A nanobody against a WYL domain-containing protein

The target is a WYL domain-containing protein from Bacillales, or possibly one domain of it: MKYILRKHMEEKVPLEIIYLSEQGKITQRKIQVLEIYPGHIHAFCFLRQTKRTFKMNNILSARLIKAKYDQSG

The starting binder is a nanobody of 120 residues: QVQLQESGGGLVQAGGSLRLSCAASGSTSSILYIGWYRQAPGKEREQVAGITRNGHTIYADSVKGRFTISRDNDTVYLQMNSLKPEDTAVYYCAAYAVSRGGGLIIKEYWGQGTQVTVSS

This is the structural model for those sequences.
């Protein structure tokens, strides 16, 4: 997880995550990571248009948006 | 696709134990999270416990210390100890999988449910 967060911040590409809520709901979010702490991150959530805290263990999957689609034949 | 087979439900006296199993088959490598959920008559479905692909576990406050979720390959177990009448419900397992494509897409797969009845 920390590798992809670091790469997201260094390369300045959008990050897409799959996130698990405390109530067991699973959602897809596009975020911009602002700060990384042990166990959680602070990020701007584009869906909610606000800053949110995301628990690191609750981030189930992450993808750099441009890196996944930047394949040429 | 993912198929889920639940087993292990039944009738037990208060204070007793049951172990539920959820066997996943099909495209199981795409599963990110398997959870156990329960629904009693007249109540909303609620999460009981879940386990991520990396082994991180989550429990509802009402079951902490009594229930334990674990995984062995593609089978997830819920050990339920010190059962109470309020644990009576239909228990469902659900798998949440990522789909490949133009982005991260979540697919939900649900088992048929297994009845757990705890008598006083």
């Amino acid at each position: 997880m920390k590798y992809i967060l670091r790469k997201h911040m260094e390369e300045k590409v959008p990050l897409e995550i799959i996130y698990l809520s405390e109530q067991g709901k699973i959602t897809q979010r596009k975020i911009q990571v602002l700060e990384i702490y042990p166990g959680h991150i602070h990020a701007f959530c584009f869906l909610r248009q606000t800053k949110r805290t995301f628990k690191m263990n609750n981030i189930l999957s992450a993808r750099l948006i441009k890196a996944k689609y930047d394949q040429s034949g | 696709q993912v198929q889920l087979q639940e087993s292990g439900g039944g009738l037990v006296q208060a204070g007793g134990s049951l172990r539920l199993s959820c066997a996943a088959s099909g495209s199981t490598s795409s599963i990110l999270y398997i959870g156990w959920y329960r629904q009693a008559p007249g109540k909303e479905r609620e999460q009981v416990a879940g386990i991520t692909r990396n082994g991180h576990t989550i429990y509802a406050d009402s079951v902490k210390g009594r229930f334990t979720i674990s995984r062995d390959n593609d089978t997830v177990y819920l050990q339920m100890n010190s059962l109470k009448p309020e644990d009576t419900a239909v228990y469902y397992c659900a798998a949440y999988a990522v789909s490949r494509g133009g982005g991260l897409i979540i697919k939900e797969y649900w088992g048929q449910g297994t009845q757990v009845t705890v008598s006083s």

The site lies mostly on the target's β-strands, where Ile18, Leu20, Ile26 and Leu60 offer hydrophobic side chains among polar residues such as Glu16, Gln28, Ser61 and Arg63. A helical segment of the target adds Asn57 and Asn58. The nanobody meets this surface with its three binding loops, CDR1 to CDR3, and part of its framework. Residues are numbered sequentially along each chain, without an antibody numbering scheme.

All structures and outcomes here are computed predictions, and none has been checked by experiment. Each candidate carries changes in the binder and is compared with its parent, the best design up to that point.

Introducing p.His56Val + p.Ile58Val raises the predicted affinity. In CDR2, Val56 keeps the histidine's contact with target Asn57 but gives up its hydrogen bond to Asn58, while Val58 stays against target Leu20 and also meets Gly24. Elsewhere, binder Gln47 gains a hydrogen bond to the Gly24 backbone, and binder Val98 reaches target Ile18. The smaller side chains may let the surfaces settle closer, although neither change can be credited alone. This candidate becomes the parent.

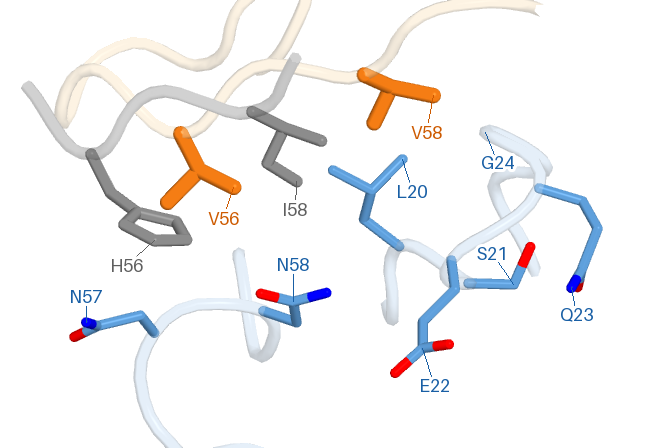
The changes p.His56Val + p.Ile58Val are shown with target Leu20, Gly24, Asn57 and Asn58, with old side chains gray, new ones orange and target residues blue. Dashes in these pictures mark polar contacts in a single prediction; the discussion ignores those that don't recur across predictions.

The candidate p.Leu32Ile + p.Ile105Thr is predicted to be about neutral. Either isomer at CDR1 position 32 rests on target Ile18 and Leu60, and neither residue at 105 makes a lasting contact. Binder Arg100 gains hydrogen bonds to target Ser61 and the Ala62 backbone, while binder Val98 leaves Ile18, so gains and losses may cancel. The parent is retained.

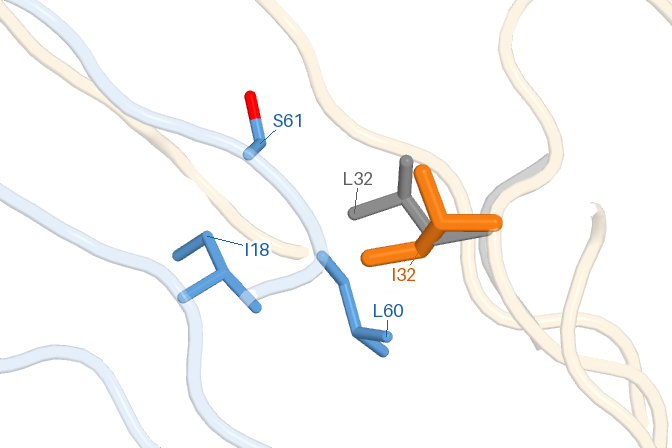
The change p.Leu32Ile is shown with target Ile18, Leu60 and Ser61.

In the presence of p.Tyr33Phe, modelled binding appears enhanced. Both rings lie against target Leu20 and Ile26, so the contacts alone do not explain the gain. Only a hydroxyl is removed, which plausibly spares the cost of drawing a polar group out of water beside aliphatic side chains. Phe33 is carried forward.

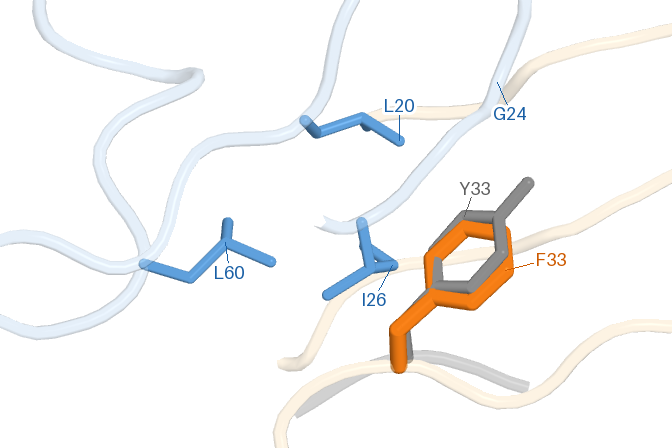
The change p.Tyr33Phe is shown with target Leu20, Gly24, Ile26 and Leu60.

Introducing p.Val98Phe + p.Ile106His greatly lowers the predicted affinity. In the parent's CDR3, Val98 touches target Ile18, and Ile106 covers target Ile18, Ile26 and Thr27. Phe98 finds no stable partner, His106 only grazes target Ile18 and Gln28, and binder Leu104 loses its backbone hydrogen bond to target Glu16. Rings seem to fit poorly where branched aliphatic groups sit, though the blame cannot be divided. Both changes are dropped.

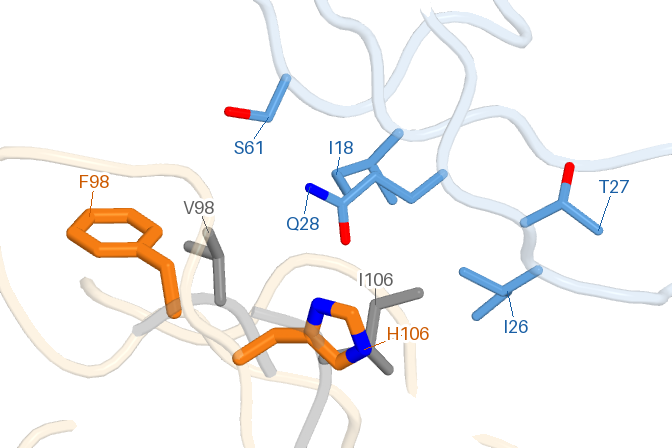
The changes p.Val98Phe + p.Ile106His are shown with target Ile18, Ile26, Thr27 and Gln28.

By prediction, p.Leu104Met is probably a neutral change. Methionine spans the same broad patch as leucine, target Glu16 to Ile18 and Ser61 to Arg63. Its backbone keeps the hydrogen bond to Glu16 but loses the one to target Gln28. Either hydrophobic chain apparently fills this space, and the parent keeps leucine.

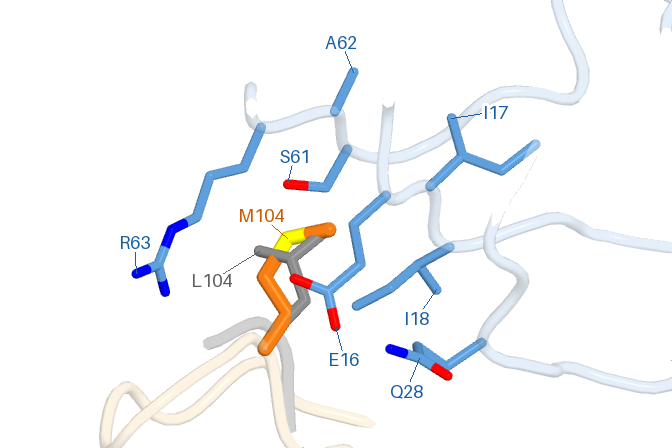
The change p.Leu104Met is shown with target Glu16 to Ile18, Gln28 and Ser61 to Arg63.

In the presence of p.Phe33Ala + p.Tyr96Phe + p.Gly102Ala + p.Leu104Ala, modelled binding appears severely diminished. The candidate cannot be placed reliably on the target, so its contacts are unknown. The alanines at 33 and 104 remove the ring over target Leu20 and Ile26 and the chain over target Ile18 and its neighbours. Lost hydrophobic bulk is a likely cause, but no change is isolated, and none is kept.

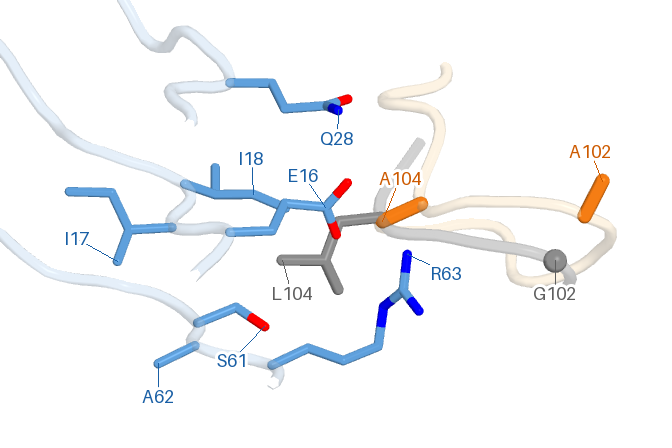
The changes p.Gly102Ala + p.Leu104Ala are shown with target Glu16 to Ile18 and Ser61 to Arg63.

Introducing p.Asn54Lys + p.Arg100Tyr leaves the predicted affinity about the same. Binder Asn54 hydrogen-bonds to the backbone of target Asn57, whereas Lys54 has no persistent contact. Tyr100 brushes target Ser61 and Arg63, where this parent's arginine has no steady hold, and binder Ile106 extends to target Gln28. These small exchanges may balance, and the parent stands.

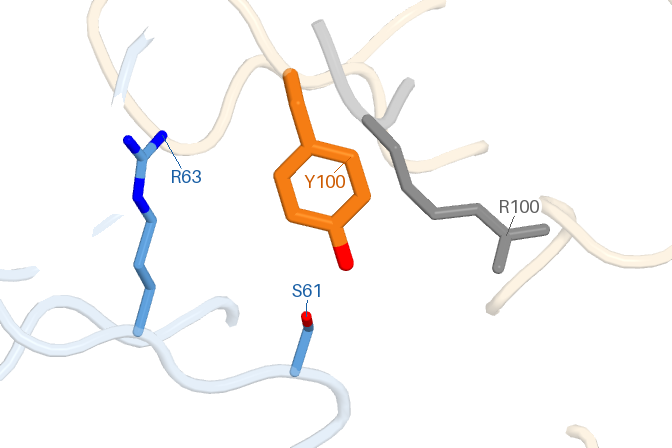
The change p.Arg100Tyr is shown with target Ser61 and Arg63.

The candidate p.Asn54Gly + p.Val56Lys + p.Leu104Pro + p.Ile106Tyr is expected to be a far worse binder. No dependable bound arrangement emerges. In the parent, residues 54 and 56 engage target Asn57, and the Leu104 backbone bonds to target Glu16 and Gln28. Proline lacks an amide hydrogen and could disrupt that backbone pairing, while tyrosine at 106 could crowd target Ile18 and Ile26. These remain conjectures, and the set is discarded.

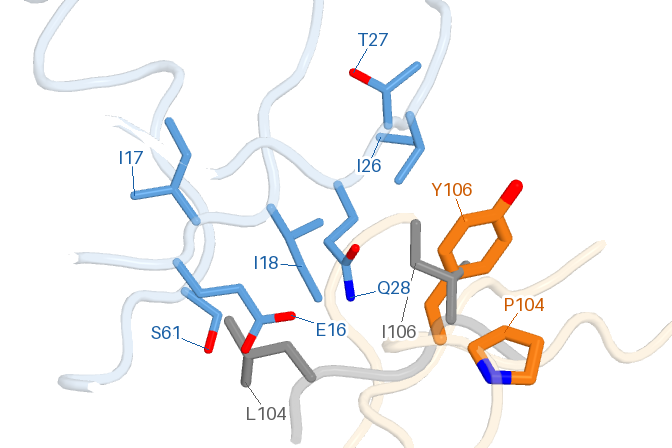
The changes p.Leu104Pro + p.Ile106Tyr are laid onto the parent's pose beside target Glu16, Ile18, Ile26 and Gln28.

In the presence of p.Tyr96Pro, modelled binding appears sharply diminished. The parent's tyrosine leans on target Ile26, whereas the proline variant yields no trustworthy complex. Here a single change is responsible. It may act by removing the ring, by distorting the backbone at the base of CDR3, or both. Tyr96 stays.

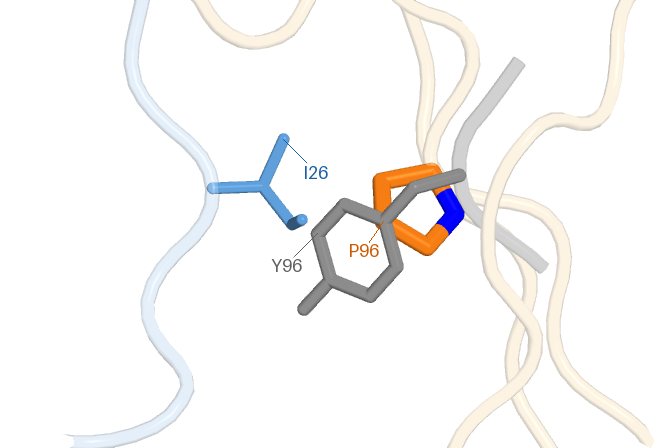
The change p.Tyr96Pro is laid onto the parent's pose beside target Ile26.

Introducing p.Asn54Gln + p.Val56Asn + p.Val58Leu + p.Tyr96Phe lowers the predicted affinity by a wide margin. Asn56 still meets target Asn57, and Phe96 still meets target Ile26. However, Gln54 loses the bond to the Asn57 backbone, Leu58 contacts target Leu20 in place of Gly24, and binder Gln47 loses its bond to the Gly24 backbone. Mostly conservative changes may thus add up to a poorer fit against the target's main chain. The parent is unchanged.

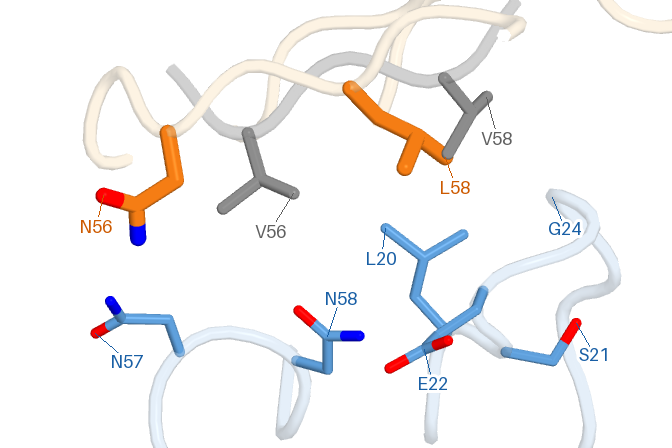
The changes p.Val56Asn + p.Val58Leu are shown with target Leu20, Gly24, Asn57 and Asn58.

The candidate p.Thr52Ser + p.Arg53Tyr + p.Arg100Tyr + p.Leu104Met is predicted to be a better binder. Neither arginine holds the target steadily, but Tyr53 lies against target Leu60 and hydrogen-bonds to its backbone, while Tyr100 bonds to target Ser61 and rests on Arg63. Ser52 preserves the threonine's contact with Leu60, and Met104 covers most of the leucine's patch. Binder Val56 and Ile106 also reach target Leu20 and Gln28, respectively.

Tyrosine, with its ring and hydroxyl, plausibly suits this partly polar surface. Yet the changes at 100 and 104 have each appeared in a neutral candidate, so the gain can be assigned only to the combination. All four pass into the new parent.

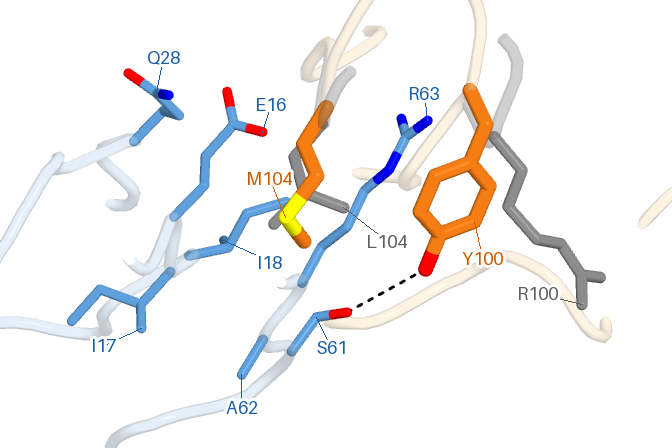
The changes p.Arg100Tyr + p.Leu104Met are shown with target Glu16, Ile18 and Ser61 to Arg63.

In the presence of p.Asn54Lys, modelled binding appears unaffected. The hydrogen bond to the backbone of target Asn57 gives way to one with the backbone of target Ile59, and the lysine lies along Asn57. This looks like an even trade, and Asn54 remains.

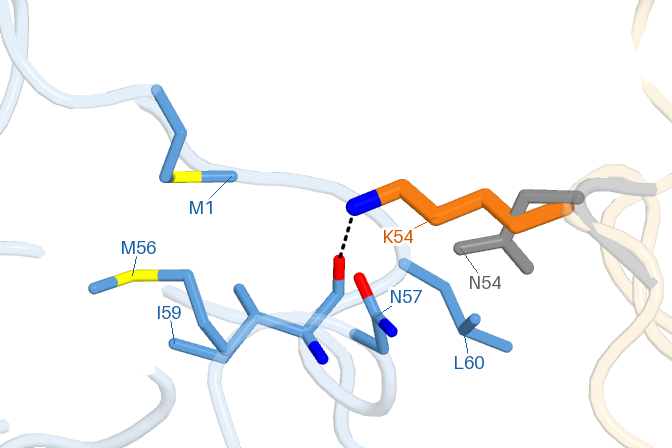
The change p.Asn54Lys is shown with target Asn57, Ile59 and Leu60.

Introducing p.Leu32Ile + p.Tyr96Trp lowers the predicted affinity. Ile32 keeps target Ile18 and Leu60 but loses Ser61, and Trp96 touches target Ile26 as tyrosine does. Binder Tyr53 disengages from Leu60, and the backbone bond of binder Met104 switches from target Glu16 to Gln28. The altered shapes seem to disturb other parts of the interface. Neither change is adopted.

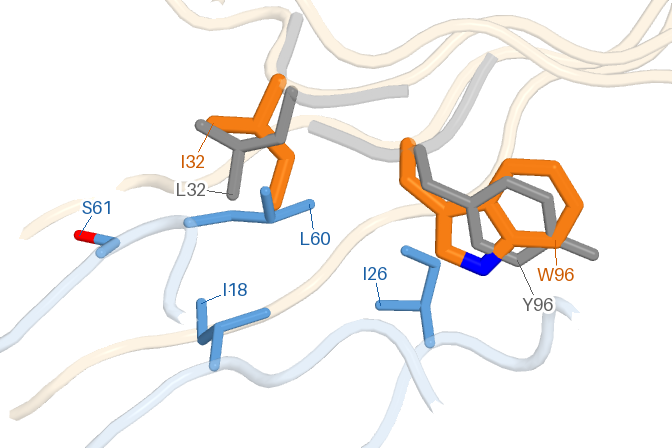
The changes p.Leu32Ile + p.Tyr96Trp are shown with target Ile18, Ile26, Leu60 and Ser61.

The pair p.Thr57Leu + p.Ile106Leu is computed to be roughly neutral. Binder position 57 has no lasting contact in either form, and Leu106 retains target Ile18 and Ile26 while releasing Thr27 and Gln28. Binder Tyr53 loses target Leu60, perhaps offset by binder Val58 reaching target Leu20 and by a backbone bond from binder Met104 to Gln28. The parent is retained.

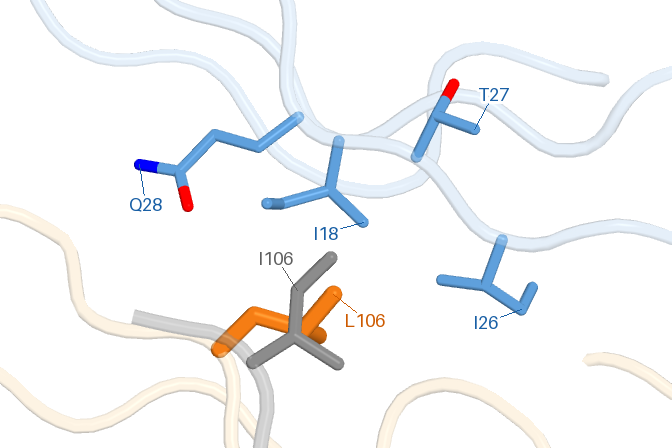
The change p.Ile106Leu is shown with target Ile18, Ile26, Thr27 and Gln28.

In the presence of p.Ile106Leu alone, modelled binding appears essentially unaffected. Leucine again holds only target Ile18 and Ile26, suggesting that these are the partners that matter at this position. Binder Val98 leaves Ile18, binder Tyr100 loses its bond to target Ser61, and the Met104 backbone trades target Glu16 for Gln28. The contacts do not show why these losses are tolerated. Ile106 stays.

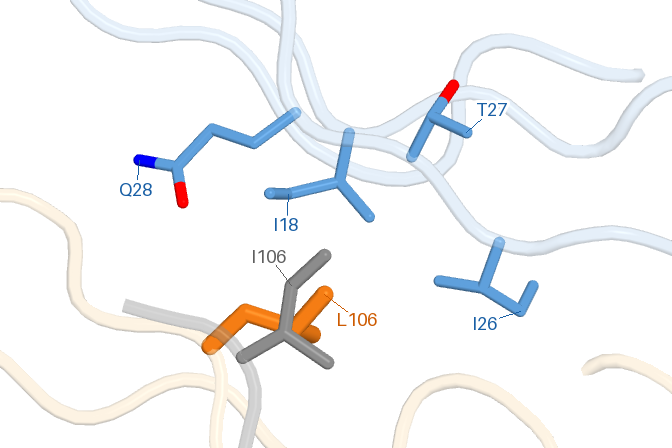
Target Ile18 and Ile26 to Gln28 are drawn around p.Ile106Leu.

Introducing p.Asn54Glu + p.Val98Ser + p.Tyr100Glu + p.Gly103Phe strongly lowers the predicted affinity. The glutamates lose their predecessors' contacts with target Asn57, Ser61 and Arg63. Ser98 scarcely reaches target Ile18, Phe103 only skims Arg63, and binder Ser52 and Tyr53 both leave target Leu60. The accumulated losses probably explain the decline, and no stable salt bridge forms with Arg63 to compensate. The set is dropped.

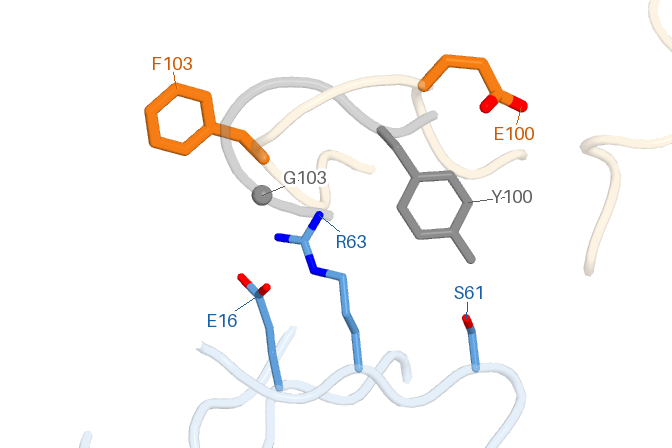
The changes p.Tyr100Glu + p.Gly103Phe are shown with target Glu16, Ser61 and Arg63.

The candidate p.Leu32Thr + p.Phe33Gly + p.Tyr96His + p.Gly102Ser is predicted to bind far worse. Its position on the target is too uncertain to assign contacts. In the parent, Leu32, Phe33 and Tyr96 together cover target Ile18, Leu20, Ile26 and Leu60, and smaller or more polar replacements presumably leave that surface poorly matched. None of the changes is kept.

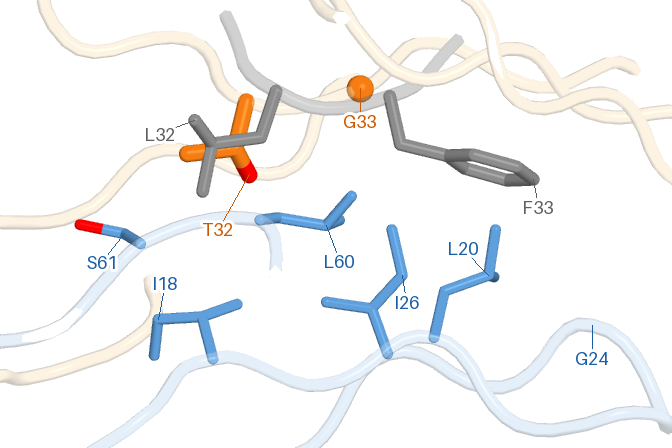
The changes p.Leu32Thr + p.Phe33Gly are shown with target Ile18, Leu20, Ile26 and Leu60.

In the presence of p.Leu32Ile + p.Ile105Thr, modelled binding of the current parent appears diminished. Residue 105 still has no steady contact, while Ile32 keeps target Ile18 and Leu60 but loses Ser61, and binder Tyr53 comes away from Leu60. The same pair is neutral in the earlier parent that lacks Tyr53, so its cost may lie in disturbing contacts acquired since. The parent stands.

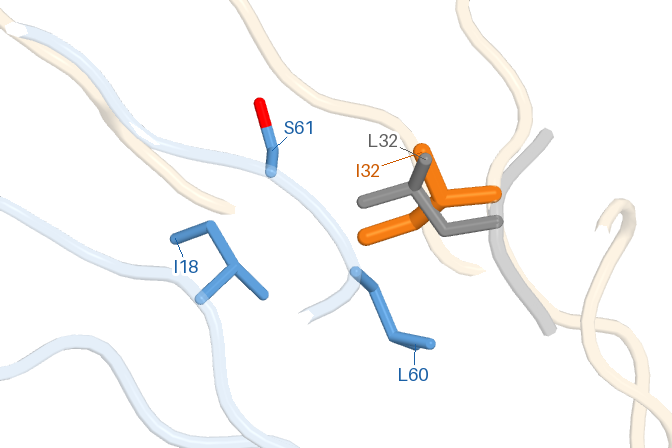
Target Ile18, Leu60 and Ser61 are drawn around p.Leu32Ile.

The best design overall carries p.Tyr33Phe + p.Thr52Ser + p.Arg53Tyr + p.His56Val + p.Ile58Val + p.Arg100Tyr + p.Leu104Met. It is predicted to bind far better than the starting nanobody, with moderate confidence in the modelled interface. Its sequence is: QVQLQESGGGLVQAGGSLRLSCAASGSTSSILFIGWYRQAPGKEREQVAGISYNGVTVYADSVKGRFTISRDNDTVYLQMNSLKPEDTAVYYCAAYAVSYGGGMIIKEYWGQGTQVTVSS

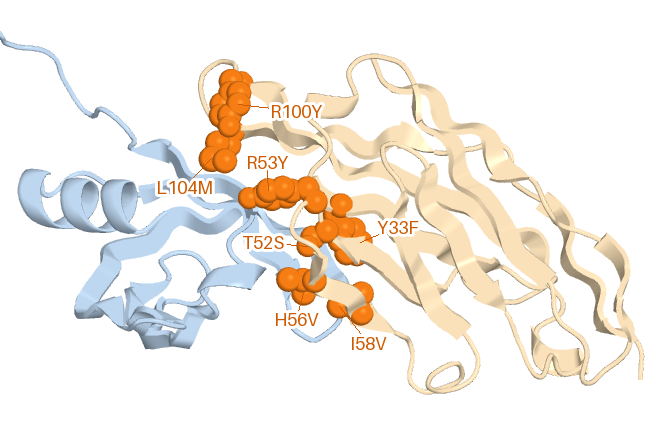
The whole final complex is shown with the target pale blue, the binder pale orange and the side chains that differ from the start as orange spheres.

The predictions favor a binder that covers target Ile18, Leu20, Ile26 and Leu60 with well-fitted hydrophobic groups. In this nanobody, that means leucine at 32, phenylalanine at 33, tyrosine at 96, valine at 98, leucine or methionine at 104, and isoleucine or leucine at 106. Around that core they favor compact valines at 56 and 58, and tyrosines at 53 and 100 alongside Ser52 and Met104, each set supported only as a group. Binder residues 47, 53 and 54 add hydrogen bonds to the target's backbone, with either asparagine or lysine serving at 54.

The predictions disfavor proline at 96 and, on the less specific evidence of combined changes, stripping bulk from 33 or 104, placing rings at 98 or 106, making the core polar, or putting glutamates at 54 and 100. Even exchanges between similar residues call for care, because their predicted effect can depend on the rest of the interface.